Client: What are the two sequences?

Consultant: The target is a phage tail terminator protein from Marinobacter: MLDLVEWVNRISTPEQQAVMAADVDAAQQSRTLPALVVVPGRETVVTAPLSAGAGSRHRIVAEVLVVTAVPRGNQPLGAKMVDELKALREPTLQQLINWLPTGSDIEVTWQGGQLMALKSNALYWVDAFKTDYWWSL

The starting design is a 66-residue minibinder: SEAELRADQARLLSLAQQLYLAVQRHNAVGDSPEAEAIKDRIASLIEDILETRNRIYDTKQELANQ

Backbone model:
Amino acid sequence: MLDLVEWVNRISTPEQQAVMAADVDAAQQSRTLPALVVVPGRETVVTAPLSAGAGSRHRIVAEVLVVTAVPRGNQPLGAKMVDELKALREPTLQQLINWLPTGSDIEVTWQGGQLMALKSNALYWVDAFKTDYWWSL
Amino acid sequence: SEAELRADQARLLSLAQQLYLAVQRHNAVGDSPEAEAIKDRIASLIEDILETRNRIYDTKQELANQ
Repeated sequence: MLDLVEWVNRISTPEQQAVMAADVDAAQQSRTLPALVVVPGRETVVTAPLSAGAGSRHRIVAEVLVVTAVPRGNQPLGAKMVDELKALREPTLQQLINWLPTGSDIEVTWQGGQLMALKSNALYWVDAFKTDYWWSL
Repeated sequence: SEAELRADQARLLSLAQQLYLAVQRHNAVGDSPEAEAIKDRIASLIEDILETRNRIYDTKQELANQ
């Protein structure tokens, strides 16, 4: 099972601390914008077609989302907001792509990103990442 | 109160699940008028998550001081 605290620590920088979306303990106060939010994604079970005598081993494909939020204010979308978005996303991509998390068997792959909102007081971007690990009883 | 803390923690877990599902639904519907409504909902969910997390922090600080 993935340790999302490890993911938060991996992408946090002195300039921008990340938080986990489902952090019910909330040990530190949430930041104002900009924000980096790690969101647990779907886990999909893939039954490995390995040896029939190997017992019950399952490969788990886990998805993790990272939301990057930057303030929009009352200004139109412009170069400053694009630059700030890029400044937050690039270190995240650099830290996560090809990284092998604790307990994972496959390095993290980036599955793509998409702009999610332009109509609020913030610009939101979502990047998706995937990694695999083995699980057995 | 501790009851308020537990309610907010449950709300946060629900919001995180709703956010993931909204992103999945957005990706499934492509470039359509429905996608614009889903983008607005995603933005609201993110804001609610951050606000709920701050409320949990504040409540824990209040309980620790009593």

Client: And the site?

Consultant: Two binder helices lie against target strands bearing Val39, Leu65, Val67, Met116 and Tyr124, and against the loop region from Val19 to Leu33. Every structure and outcome here is a prediction, with no affinity measurement behind it.

Client: Is binding better after alanine 16 to methionine plus isoleucine 42 to methionine, or not?

Consultant: Not. It's predicted to be far worse, with no reliable pose. Ala16, on helix 1, sits against target Ala21 and Ala22, and Ile42, on helix 2, against target Met116. Methionine may be too long for either spot, but their effects can't be separated.

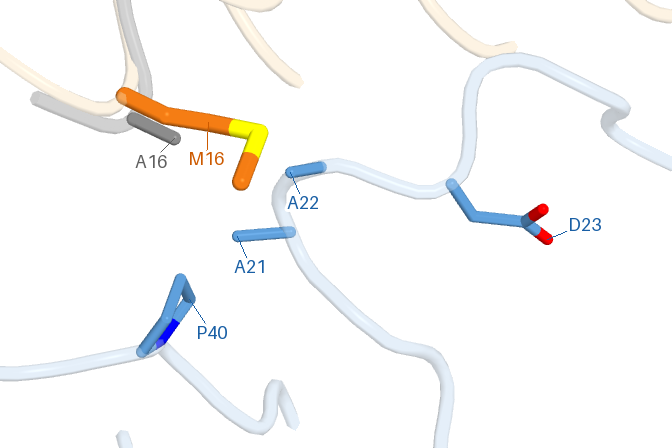
Alanine 16 to methionine on the earlier pose, near target Ala21 and Ala22, with the old side chain gray, the new orange and target residues blue. Dashes in these pictures mark polar contacts in a single prediction; the text follows the consensus of the predictions, so the two can differ.

Client: If the binder carried histidine 26 to phenylalanine and tyrosine 57 to leucine, would its binding get stronger?

Consultant: No, it's expected to weaken sharply, leaving no dependable pose. His26, on helix 1, touches target Gln114 and Met116, while Tyr57, on helix 2, covers target Ala26, Gln28 and Gln29. Losing either histidine's polarity or tyrosine's broad ring could be responsible.

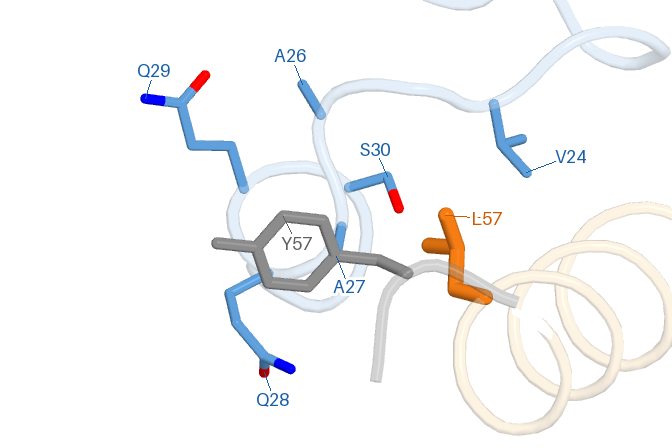
Tyrosine 57 to leucine beside target Ala26, Gln28 and Gln29.

Client: Assess whether alanine 16 to phenylalanine is likely to gain or lose affinity.

Consultant: Likely to lose a great deal; the predicted placement becomes uncertain. This substitution stands alone, and suggests that target Ala21 and Ala22 leave room only for something small.

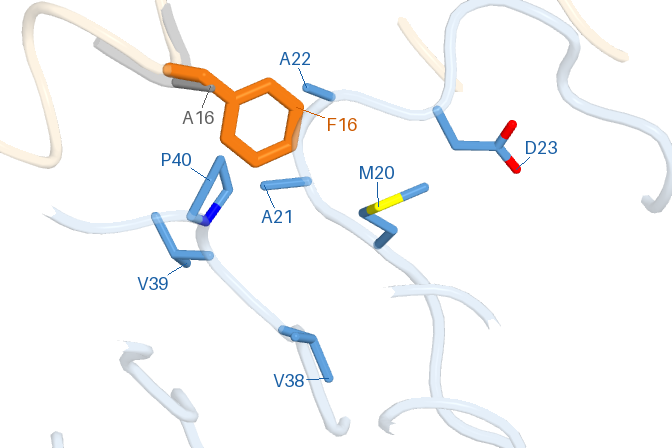
Alanine 16 to phenylalanine on the earlier pose, near target Ala21, Ala22 and Pro40.

Client: True or false: arginine 53 to glutamine would boost affinity.

Consultant: False; predicted affinity probably goes down. Arg53, on helix 2, touches target Val19, forms a salt bridge with Asp23 and hydrogen-bonds to the Gln28 backbone. The shorter, neutral glutamine trades all that for a hydrogen bond to the target's Met20 backbone.

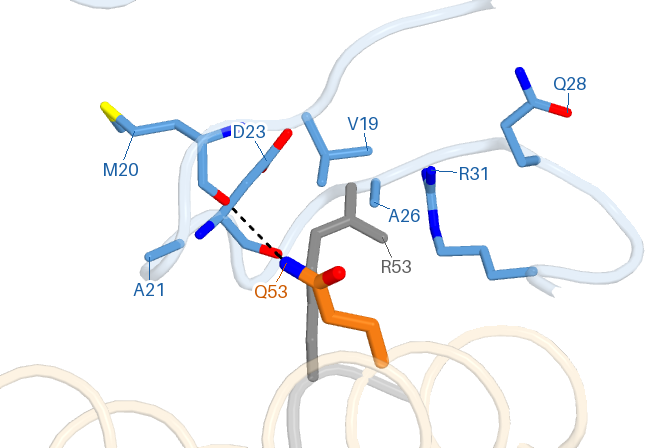
Arginine 53 to glutamine near target Met20, Asp23 and Gln28.

Client: I'd like to learn whether leucine 50 to glutamine is expected to keep, gain or lose binding.

Consultant: Expected to lose heavily, with no trustworthy pose. Leu50, on helix 2, only grazes target Val19, Ser30, Ala35 and Val37, so its contacts explain little. Perhaps a polar amide is costly in such greasy surroundings.

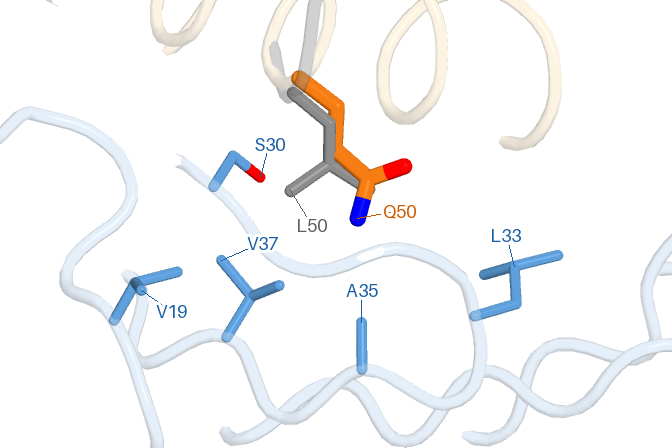
Leucine 50 to glutamine on the earlier pose, near target Val19, Ala35 and Val37.

Client: Is binding better after isoleucine 46 to valine, or not?

Consultant: Better, yes, as modelled, and it becomes the current lead. Ile46, on helix 2, meets target Val67 and Tyr124. Valine retains Tyr124, and binder Val23 now reaches target Val126. Removing one carbon may let the helices settle closer.

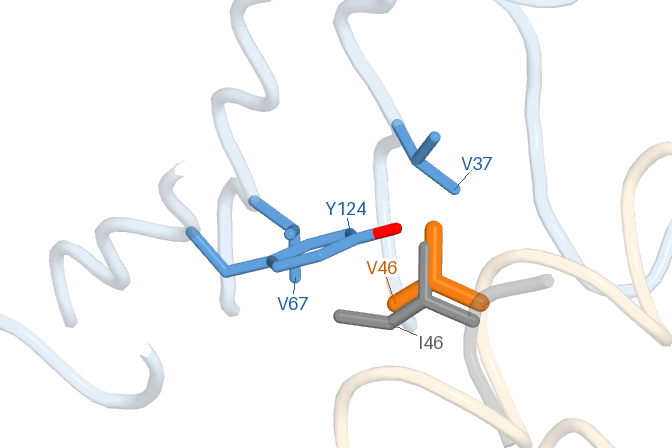
Isoleucine 46 to valine near target Val37, Val67 and Tyr124.

Client: With glutamate 47 to methionine and aspartate 58 to glutamine, would binding get stronger?

Consultant: Yes, it's predicted to strengthen, and both join Val46 in the current lead. Both lie on helix 2. Glu47 hydrogen-bonds to target Tyr124, whereas methionine nestles against Thr32, Leu33 and Tyr124. Binder Leu50 also picks up target Thr32. Position 58 just brushes target Gln29 either way. The new hydrophobic packing is a plausible cause, though neither substitution is tested alone.

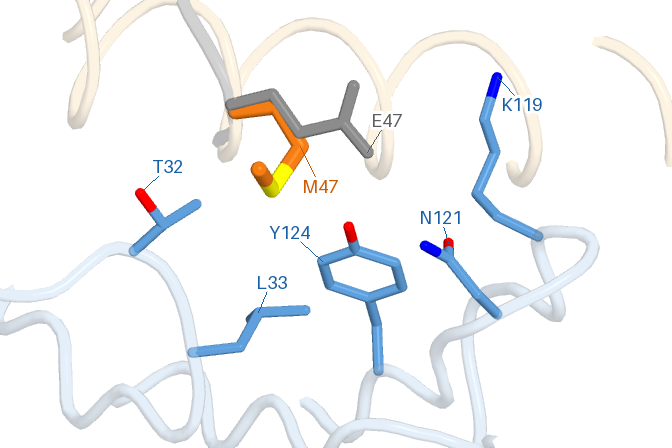
Glutamate 47 to methionine beside target Thr32, Leu33 and Tyr124.

Client: Is leucine 12 to alanine with arginine 53 to lysine likely to gain or lose affinity?

Consultant: Likely to lose a lot against the current lead. Leu12, on helix 1, spans target Ala21 through Val24, while alanine scarcely reaches the loop. Lys53 hydrogen-bonds to the target's Met20 and Asp23 backbones but, despite its charge, loses the salt bridge. Either loss could matter.

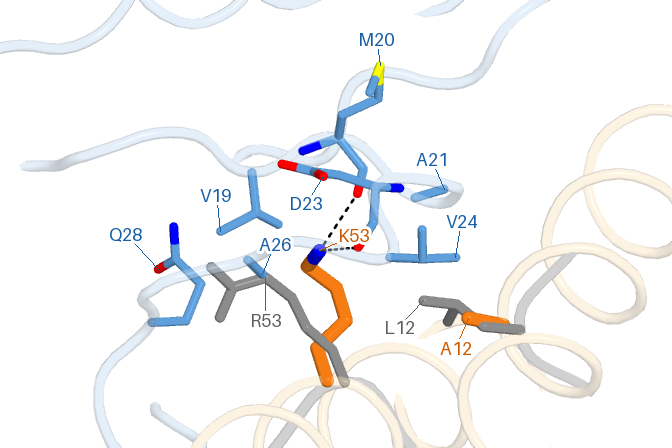
Arginine 53 to lysine and leucine 12 to alanine near target Ala21, Asp23 and Val24.

Client: True or false: lysine 39 to methionine with arginine 53 to asparagine would boost affinity.

Consultant: False; computed affinity drops steeply. On helix 2, Met39 keeps lysine's contacts with target Met116 and Ala117. Asn53 touches target Val19 and Gln29 without arginine's salt bridge or hydrogen bonds, and binder Gln9 and Leu12 slip off target Val24. That points toward position 53 without proving it.

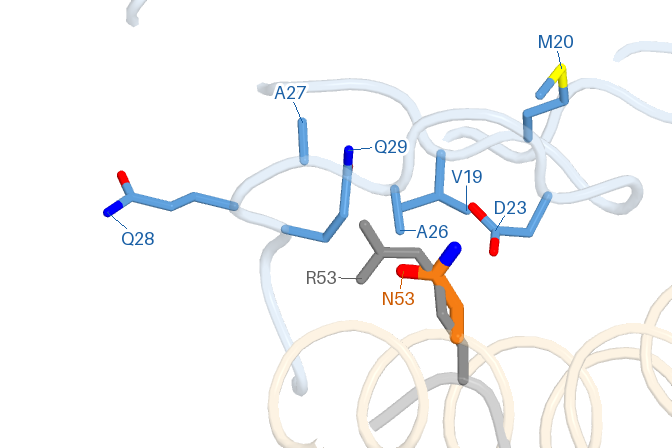
Arginine 53 to asparagine near target Val19, Asp23 and Gln29.

Client: Should lysine 39 to valine with alanine 43 to arginine keep, gain or lose binding?

Consultant: Likely to lose badly; no convincing pose emerges. Ala43, on helix 2, lies against target Lys119 and Tyr124, where arginine could bring crowding and charge repulsion. Valine may also fall short of target Met116 and Ala117.

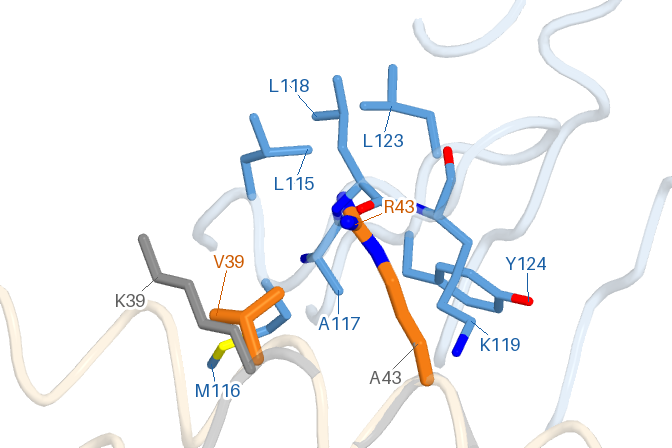
Lysine 39 to valine and alanine 43 to arginine on the earlier pose, near target Met116, Lys119 and Tyr124.

Client: Is binding better after valine 46 to tryptophan, or not?

Consultant: Not. It's modelled as far worse, without a settled pose. In the current lead, Val46 touches both target Val67 and Tyr124. With valine beating isoleucine and both beating tryptophan, space here looks tight.

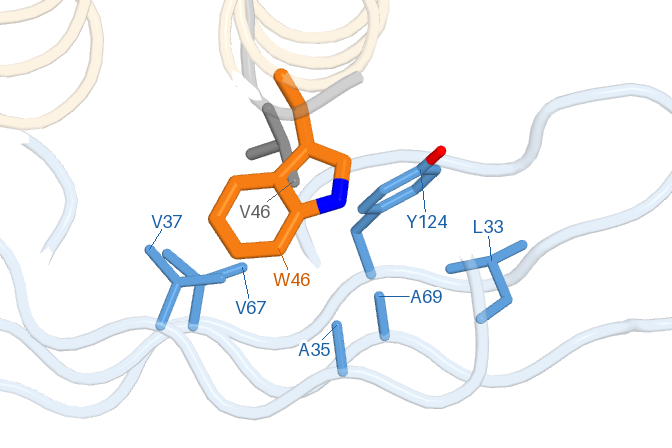
Valine 46 to tryptophan on the earlier pose, near target Val37, Val67 and Tyr124.

Client: If the binder carried isoleucine 49 to glutamine, would binding get stronger?

Consultant: No, it's predicted to weaken greatly, and the pose becomes unreliable. Ile49, on helix 2, rests on target Ala21. As at position 50, a polar amide seems a poor replacement for a hydrophobic side chain.

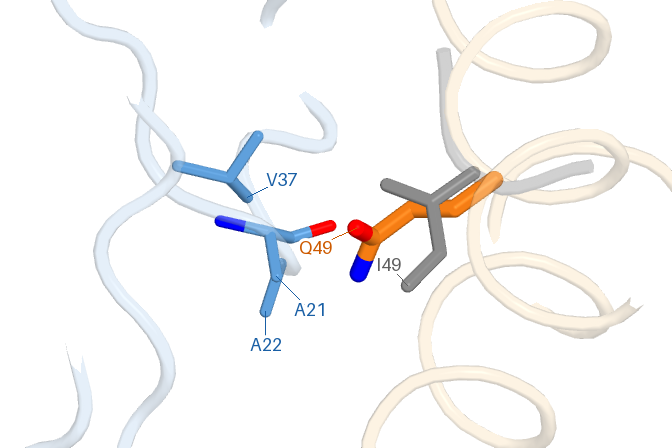
Isoleucine 49 to glutamine on the earlier pose, near target Ala21, Ala22 and Val37.

Client: Assess alanine 43 to methionine with arginine 53 to asparagine: gain or loss?

Consultant: A large predicted loss, and the binder sits differently. Met43 meets target Leu65 and Met116 instead of Lys119 and Tyr124. Asn53 hydrogen-bonds to the target backbone at Ala27, Gln28 and Ser30, but lacks the salt bridge. Added bulk at 43 or lost charge at 53 could drive the shift.

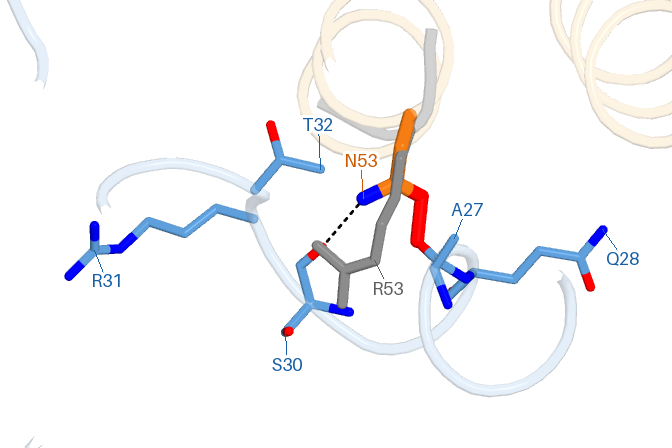
Arginine 53 to asparagine, with the old binder laid onto the new pose, near target Ala27, Gln28 and Ser30.

Client: True or false: leucine 19 to isoleucine would boost affinity.

Consultant: False; modelled affinity goes down. Both side chains touch target Val39 from helix 1. Elsewhere, binder Asn54 loses a hydrogen bond to target Ser30, and binder Lys60 gains a salt bridge with target Asp25. These contacts don't clearly explain the decline.

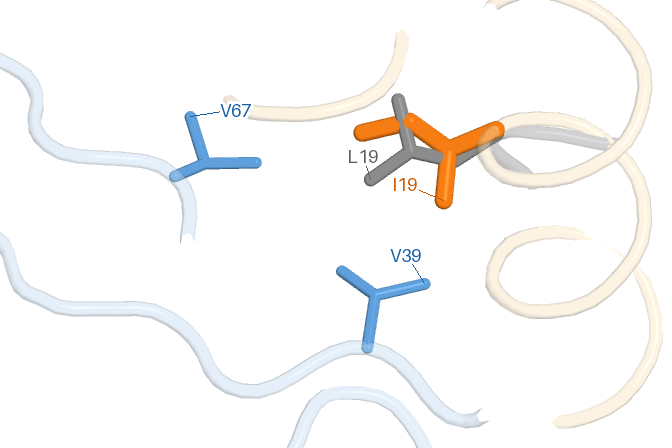
Leucine 19 to isoleucine beside target Val39 and Val67.

Client: Is leucine 13 to valine expected to keep, gain or lose binding?

Consultant: Expected to keep it, so the current lead stays. Leu13, on helix 1, leans on target Val24, which valine only skims. That contact appears dispensable, as does binder Asn54's hydrogen bond to target Ser30, also lost here.

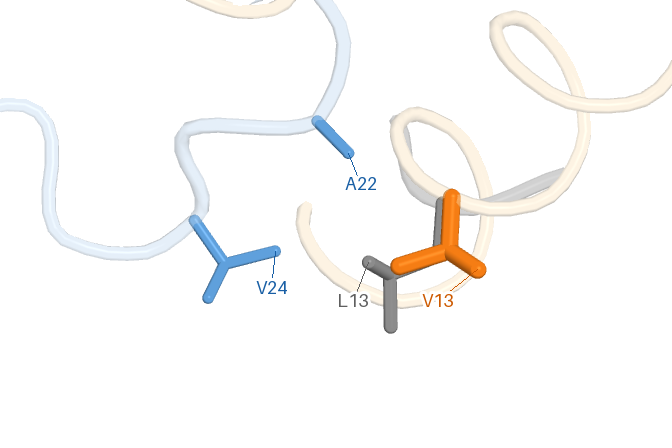
Leucine 13 to valine near target Ala22 and Val24.

Client: Is binding better after leucine 13 to valine plus methionine 47 to valine, or not?

Consultant: Not. It's predicted to be far worse, in an altered pose. Val47 contacts target Lys119 and Tyr124, giving up Thr32 and Leu33. Since Val13 alone changes little, the likely cause is losing methionine's reach.

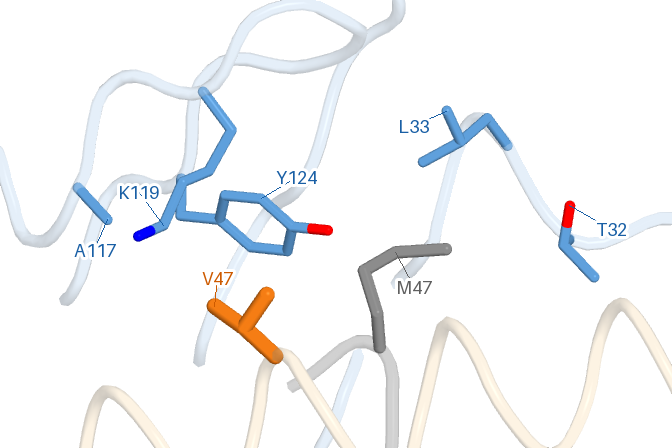
Methionine 47 to valine near target Thr32, Leu33, Lys119 and Tyr124.

Client: Which design comes out best?

Consultant: The one carrying isoleucine 46 to valine, glutamate 47 to methionine and aspartate 58 to glutamine. It has a confidently modelled interface and is predicted to bind far better than the start: SEAELRADQARLLSLAQQLYLAVQRHNAVGDSPEAEAIKDRIASLVMDILETRNRIYQTKQELANQ

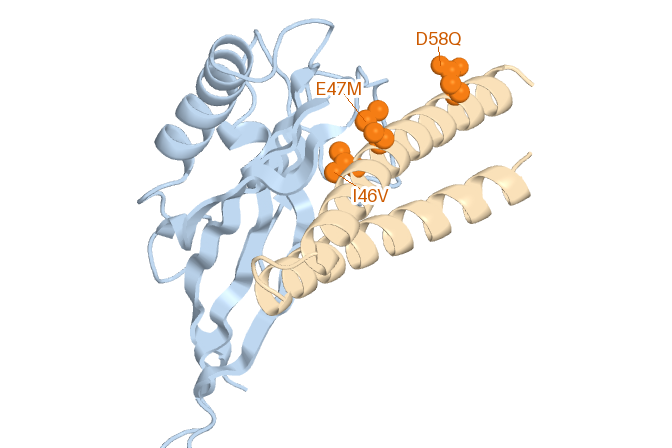
The final complex, with the target pale blue, the binder pale orange and side chains that differ from the start as orange spheres.

Client: So what does this target want from a binder?

Consultant: The predictions favor closely fitted hydrophobic side chains: small Ala16 against target Ala21 and Ala22, compact Val46 against target Val67 and Tyr124, and long Met47 reaching target Thr32 and Leu33. They also favor keeping binder Leu19, Ile49 and Leu50, and probably Arg53 for its salt bridge with target Asp23. Binder Leu12, Ala43 and Tyr57 look worth retaining, though they change only in pairs, and Tyr20 hydrogen-bonds to target Glu63 but goes untested. Position 13 tolerates valine. The predictions argue against bulk at 16 or 46, glutamine at 49 or 50, and shortening 47 or 53.